Designing a minibinder against a Bacillaceae PTS sugar transporter

The chemical problem at this site is to cover exposed hydrophobic side chains on a mostly helical surface while accommodating the lysines and polar residues among them. The target is a PTS sugar transporter from Bacillaceae, possibly just one domain of it. Every structure and binding effect described here is computed, and none is measured.

Target sequence: MRSKKTLIHAAVDINQTANQFKSSIVLVMDNKVVDAKSMLGLSNSVLTSDFFRLEIYGEDAEEAKKAMRDVFLSNGLPVEISNK

Starting binder: SEEELVDIILDIFKDLYSELEDDISPETEDLFKQAALFAVVLIKIAGMDDLEQIYNFTKDFGELLIDYIKDNPDDIEDQKDFMKDVVEDLKND

A model of the two together, with the target as the first chain:
Amino acid sequence: MRSKKTLIHAAVDINQTANQFKSSIVLVMDNKVVDAKSMLGLSNSVLTSDFFRLEIYGEDAEEAKKAMRDVFLSNGLPVEISNK
Amino acid sequence: SEEELVDIILDIFKDLYSELEDDISPETEDLFKQAALFAVVLIKIAGMDDLEQIYNFTKDFGELLIDYIKDNPDDIEDQKDFMKDVVEDLKND
Repeated sequence: MRSKKTLIHAAVDINQTANQFKSSIVLVMDNKVVDAKSMLGLSNSVLTSDFFRLEIYGEDAEEAKKAMRDVFLSNGLPVEISNK
Repeated sequence: SEEELVDIILDIFKDLYSELEDDISPETEDLFKQAALFAVVLIKIAGMDDLEQIYNFTKDFGELLIDYIKDNPDDIEDQKDFMKDVVEDLKND
């Protein structure tokens, strides 16, 4: 279990990483979809969810997938990234 | 100071908004004030100390915040409350 402060730090890391790429980077959870480039939406998501699925599309998508996996892992958050 | 950073961030949000609208309603300005407080907390937690990094973060945040309120006007009060709660919780930590 993670403190709110630790989760917000992770959200900022994830957001800053996502904004390095031109690709669309979307978190898909149950019945909601959140843009990883939106700091407000991302903050809401990391405080309320235990699992994250990313869908990444764009010309730099492969670089983005690697960076996003790394930032989630370095912050101790489980993530599943779509390869399709 | 923290108060000066809040004012700078608030001005950035207002400048971004003015490219789309001539006037800012009191409700939109209040949202931007709360969002500026929220952004300062995020900057401090992330340990941002480079002015260019802070500016780019603030601009990115502001652009998507403005898009959000245009697309989701009914959610504005809930998002203000969320940001207020996060700021209050993290000031005590």

At the start, the binder's helix 2 lies against target Lys5, Ile8, His9, Val12 and Met39. Helix 3 meets target Lys37, Ser38 and Met39, while helix 4 reaches from Leu40 and Leu47 to Lys4. Each mutant is built on the incumbent, the best design so far, and is compared with it. All edits are in the binder.

Mutant 1. By the model's reckoning, F61Y is a far weaker binder than the incumbent. Binder Phe61, in helix 3, packs against target Met39, but with tyrosine there the complex has no reliable pose. The added hydroxyl may be costly to bury on a hydrophobic patch without a hydrogen-bond partner. Phe61 stays.

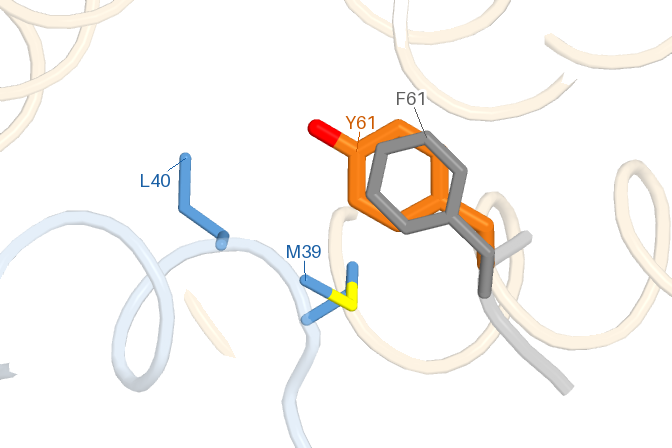
F61Y near target Met39 and Leu40, with the old side chain gray, the new one orange and target residues blue. Only one of the repeated predictions is pictured each time, with dashes for its possible hydrogen bonds; the text follows the consensus of the predictions, so the two can differ.

Mutant 2. The predicted binding outcome for M83F is a large loss. Binder Met83, in helix 4, rests on target Leu40, and the phenylalanine version cannot be placed on the target with confidence. A rigid ring may not fit where a flexible chain does, and the edit is dropped.

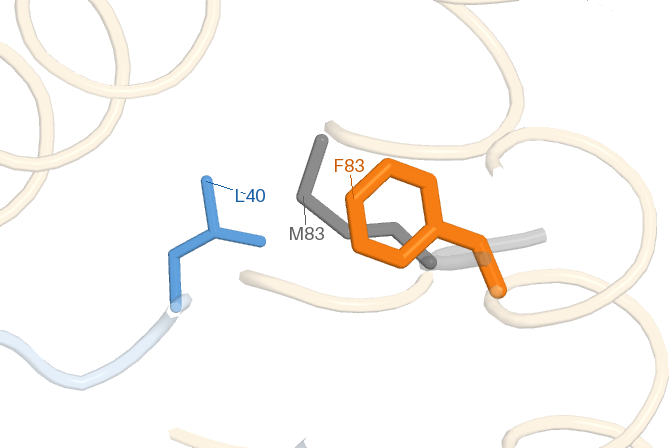
M83F beside target Leu40.

Mutant 3. Computed for M83L: much weaker binding. Again a dependable pose disappears when the methionine against target Leu40 is replaced. Leucine is hydrophobic and similar in size, so the failure of both substitutes suggests a need for methionine's slender, unbranched shape. The starting design remains the incumbent.

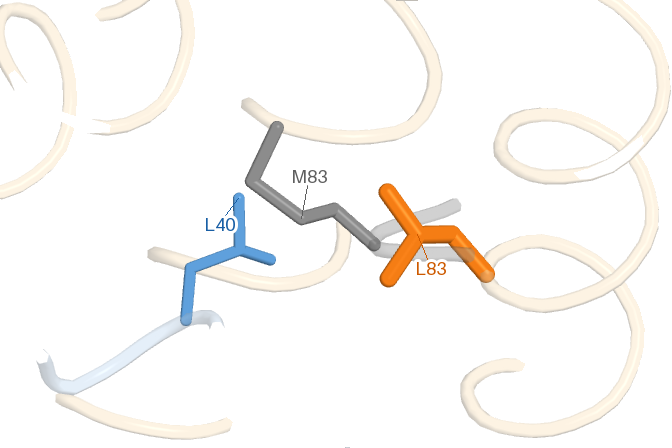
M83L beside target Leu40.

Mutant 4. The model rates L42I+L64D a stronger binder than the incumbent. In helix 2, binder Ile42 covers target Val12 and Met39 as leucine did. In helix 3, binder Leu64 lay against target Lys37 and Ser38, whereas Asp64 hydrogen-bonds to Ser38 and touches Leu40. A carboxylate plausibly suits that serine better, though neither edit is tested alone.

Nearby, binder Ala46 trades packing on target Val12 for a backbone hydrogen bond to Gln16. Binder Ile45 moves from target Lys5 and Ile8 to Val12, and binder Leu65 reaches target Leu40. Both edits are carried forward.

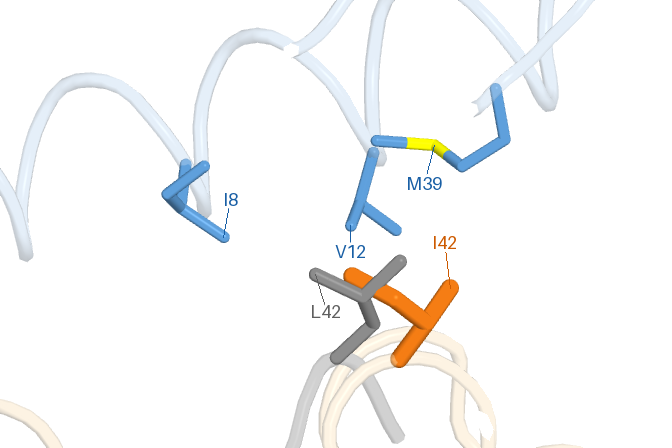
L42I with target Ile8, Val12 and Met39.

Mutant 5. For A46V, the predicted outcome is a loss. Binder Val46 packs on target Val12, but the backbone hydrogen bond to Gln16 is gone. Binder Ile45, Phe82 and Asp93 also lose their packing on target Val12, Ser43 and Lys5, respectively. The branched side chain probably keeps helix 2 from settling as it did, so alanine stays.

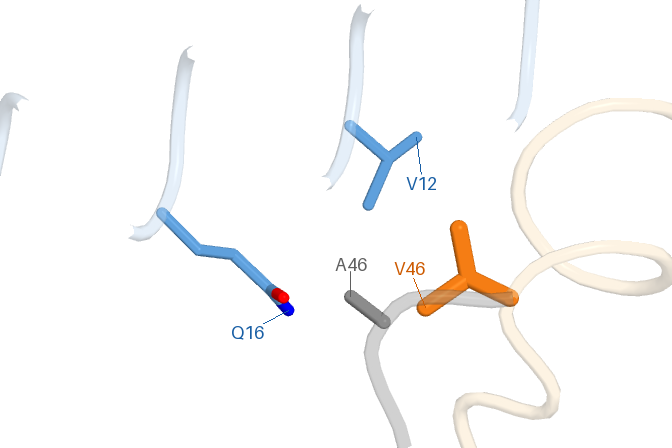
A46V with target Val12 and Gln16.

Mutant 6. Computed for D85M: essentially unaltered binding. Binder Asp85, in helix 4, only grazes target Lys4, while methionine packs against it. Extra contact with a flexible lysine may be worth little, or may merely offset the lost negative charge. The incumbent stands.

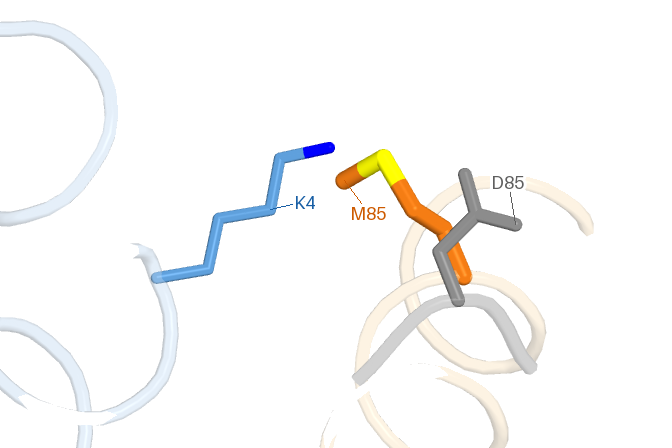
D85M beside target Lys4.

Mutant 7. By the model's reckoning, I45Q+D93H binds more weakly than the incumbent. Binder Ile45 packs on target His9 and Val12, which glutamine only brushes. Binder Asp93, at the chain's end, lies against target Lys5, but histidine makes no lasting contact. Losing either the hydrophobic cover or the acid near a lysine could explain the result, and neither edit is kept.

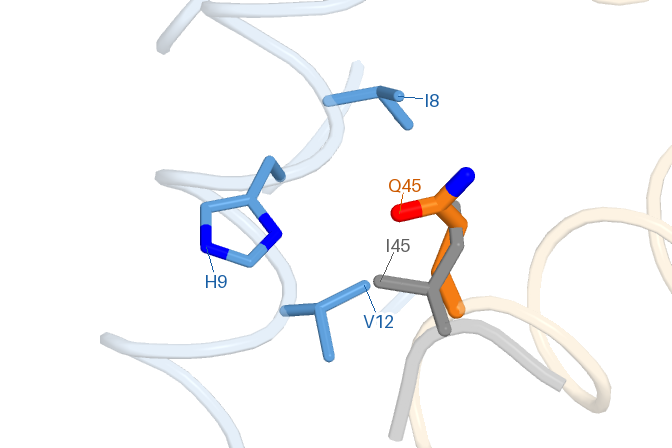
I45Q with target Ile8, His9 and Val12.

Mutant 8. The predicted outcome for L90M is a wash. In binder helix 4, methionine packs on target Lys5 just as leucine does. Contact with target Ile8 passes from binder Val86 to Ile42, apparently an even exchange. Leu90 remains in the incumbent.

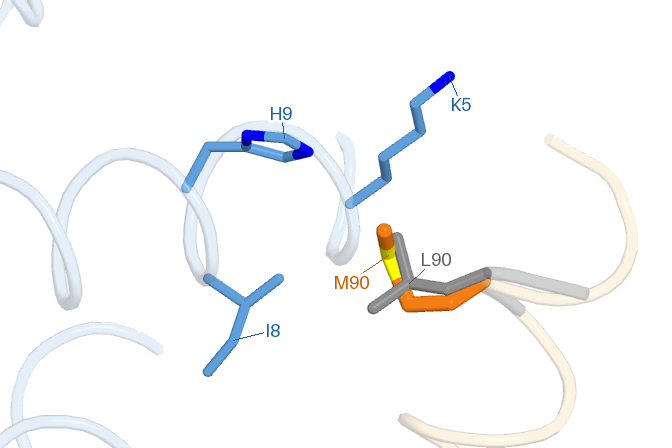
L90M with target Lys5, Ile8 and His9.

Mutant 9. Computed for F61Y+M83L: far weaker binding. In the incumbent, binder Phe61 covers target Met39 and Leu40, while binder Met83 has only a glancing contact with Leu40. The mutant has no trustworthy pose, matching what each edit does alone in the starting design. Both are rejected.

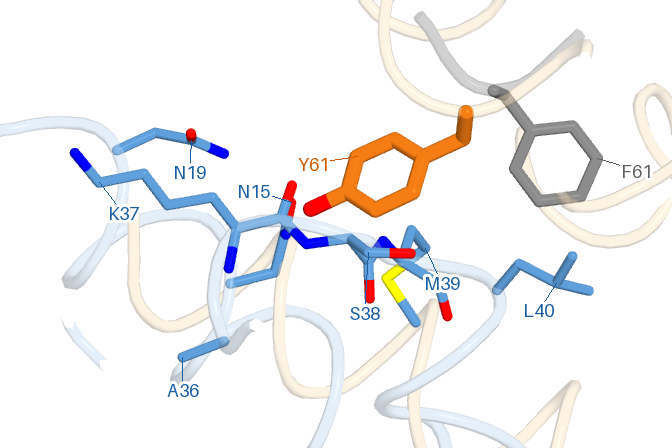
F61Y, with the variant laid onto the earlier design's pose, near target Lys37, Ser38, Met39 and Leu40.

Mutant 10. The model makes L65F+D93Y a weaker binder than the incumbent. Binder Phe65 packs on target Leu40 as leucine did, while Tyr93 gives up the aspartate's contact with target Lys5. Binder Ile45, Asp64 and Gln79 gain packing, but binder Phe61 leaves target Leu40 and the hydrogen bond to target Gln16 disappears. Crowding around Leu40 or removal of the terminal acid may be responsible. The pair is discarded.

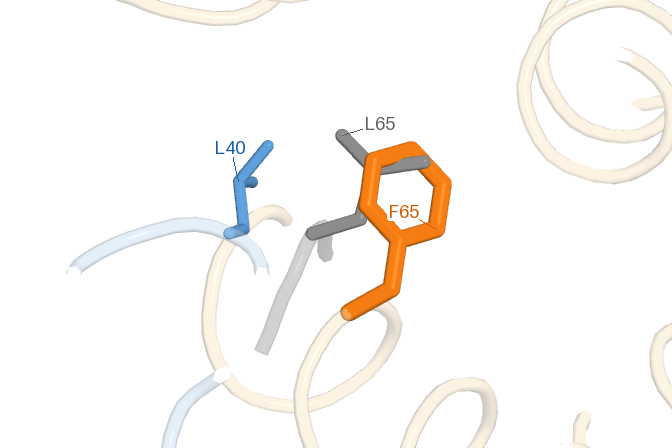
L65F beside target Leu40.

Mutant 11. For F82Y, the predicted outcome is no real change. Binder Phe82, in helix 4, packs on target Ser43, Asn44 and Leu47. Tyrosine keeps the Asn44 and Leu47 contacts and hydrogen-bonds to the Ser43 backbone. That bond may only repay the cost of taking the hydroxyl out of water, and the edit is not adopted.

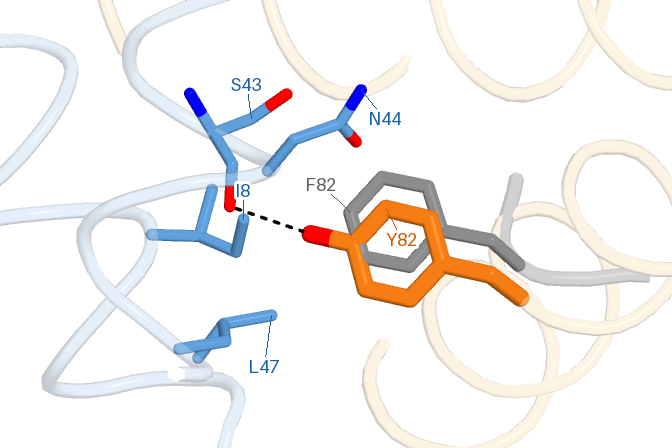
F82Y with target Ile8, Ser43, Asn44 and Leu47.

Mutant 12. Computed for F38L+D64Y: much weaker binding. Binder Phe38, in helix 2, scarcely reaches target Ser43, while binder Asp64 hydrogen-bonds to target Ser38 and touches Leu40. No reliable pose survives the pair. A bulky ring in place of the aspartate is a plausible cause, but Phe38 might also support the binder's fold. Both residues stay as they are.

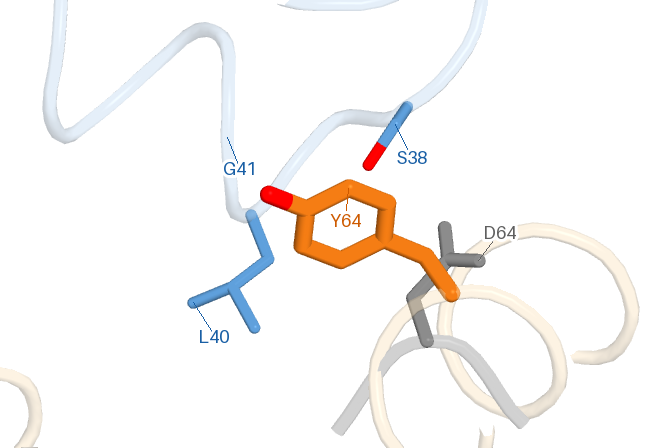
D64Y with target Ser38, Leu40 and Gly41.

Mutant 13. By the model's reckoning, A46V+D60S is a weaker binder than the incumbent. Binder Val46 again exchanges the backbone hydrogen bond to target Gln16 for packing on Val12. Position 60, in helix 3, has no persistent target contact as either aspartate or serine. Since A46V also loses alone, it is the likelier cause, and neither edit is retained.

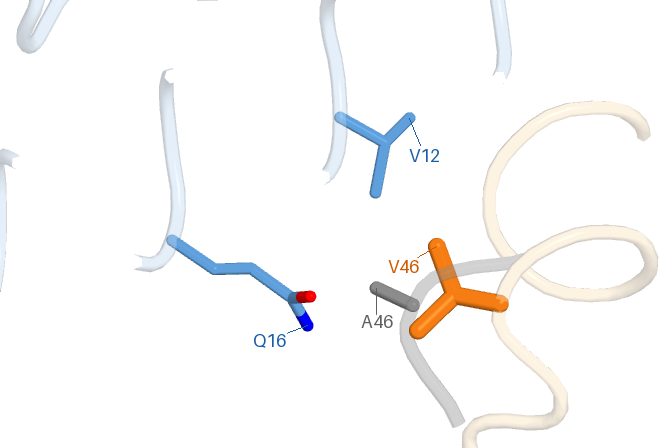
A46V with target Val12 and Gln16.

Mutant 14. The predicted outcome for F82L+L90F is a gain. Binder Leu82 keeps target Asn44 and Leu47 but releases Ser43, and binder Phe90 packs on target Lys5 as leucine did. Binder Phe38 and Ile45 now reach target Ile8. Binder Asp85 packs on target Lys4, although binder Asp89 loses its salt bridge to that lysine.

Redistributing bulk along helix 4 may let the binder close more snugly over Ile8, but the two contributions cannot be separated. This mutant becomes the incumbent.

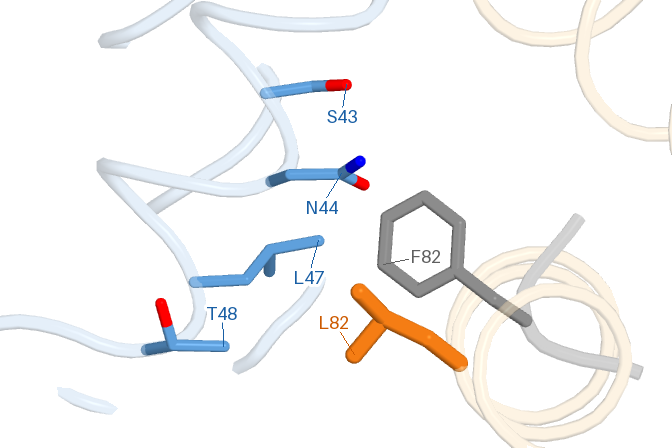
F82L with target Ser43, Asn44, Leu47 and Thr48.

Mutant 15. Computed for Q79K+F90A: weaker binding. Binder Gln79, in helix 4, hydrogen-bonds to target Asn44, whereas lysine packs on Leu40 instead. Binder Ala90 hardly reaches target Lys5, and binder Ile42 loses target Val12. The mutant gives up both a polar match and hydrophobic bulk, either of which could matter. It is set aside.

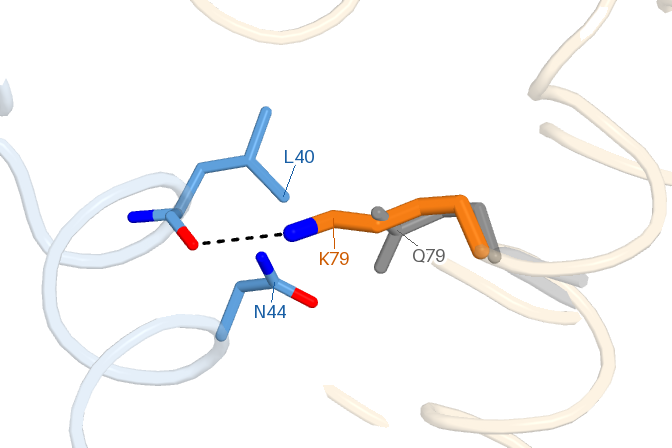
Q79K with target Leu40 and Asn44.

Mutant 16. The model rates D93E about as good a binder as the incumbent. Both acids form a salt bridge with target Lys5, suggesting that charge matters more than reach at the binder's terminus. Contact with target Ile8 shifts from binder Ile45 to Ile42. Asp93 is retained.

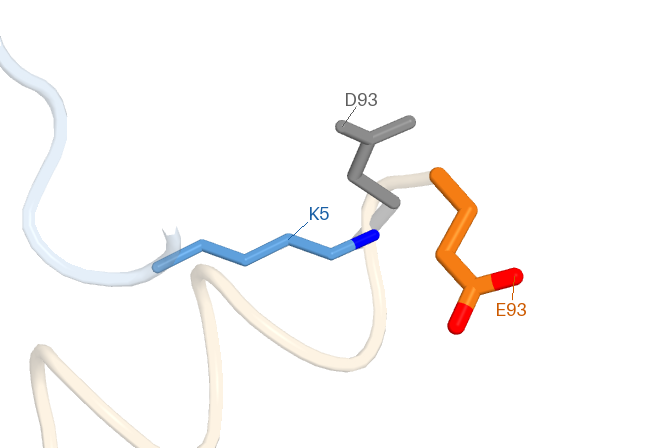
D93E beside target Lys5.

Mutant 17. For I45V, the predicted outcome is a gain. Binder Ile45 packs on target Ile8, His9 and Val12. Valine keeps His9 and Val12 and lets go of Ile8, which binder Phe90 now contacts. Trimming a methyl group plausibly makes room for the ring while preserving the hydrophobic cover. The edit is carried forward.

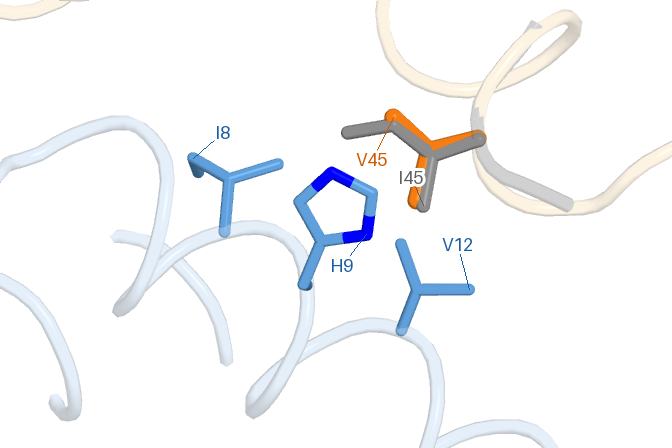
I45V with target Ile8, His9 and Val12.

Mutant 17 is the best design overall, carrying L42I+I45V+L64D+F82L+L90F. It is predicted to bind far better than the starting design, and its interface is modelled with confidence.

Final binder: SEEELVDIILDIFKDLYSELEDDISPETEDLFKQAALFAVVIIKVAGMDDLEQIYNFTKDFGEDLIDYIKDNPDDIEDQKDLMKDVVEDFKND

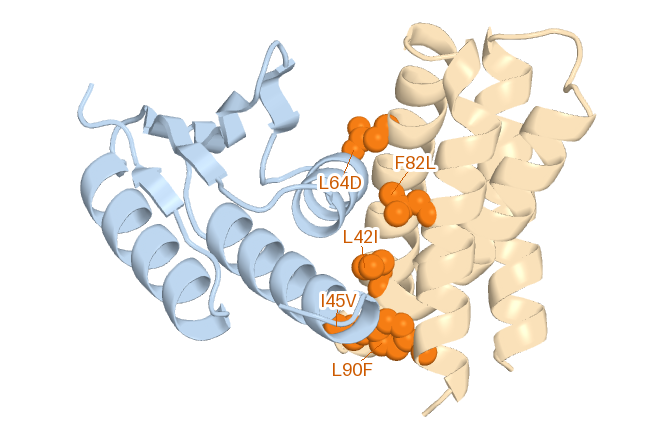
The whole final complex, with the target pale blue, the binder pale orange and the side chains that differ from the start as orange spheres.

The predictions favor closely fitted hydrophobic cover over target Ile8, Val12, Met39, Leu40 and Leu47. Binder Phe38, Val86 and Phe90 surround Ile8, and Ile42 and a compact Val45 cover Val12. Binder Phe57 and Phe61 meet Met39, while Phe61, Leu65 and Tyr68 lie against Leu40 and Leu82 against Leu47. Around this core, the favored design pairs binder Asp64 with target Ser38, Gln79 with Asn44, and an acid at position 93 with Lys5. A small Ala46 lets the binder's backbone reach target Gln16. The choices at 42, 64, 82 and 90 gain only as tested pairs.

The predictions argue against tyrosine at binder position 61, phenylalanine or leucine in place of Met83, and valine at 46. With less certainty, because these edits come paired, they also disfavor glutamine at 45, tyrosine at 64, phenylalanine at 65, lysine at 79, alanine at 90 and loss of the terminal acid. An added contact, as with Met85 or Tyr82, does not by itself improve predicted binding.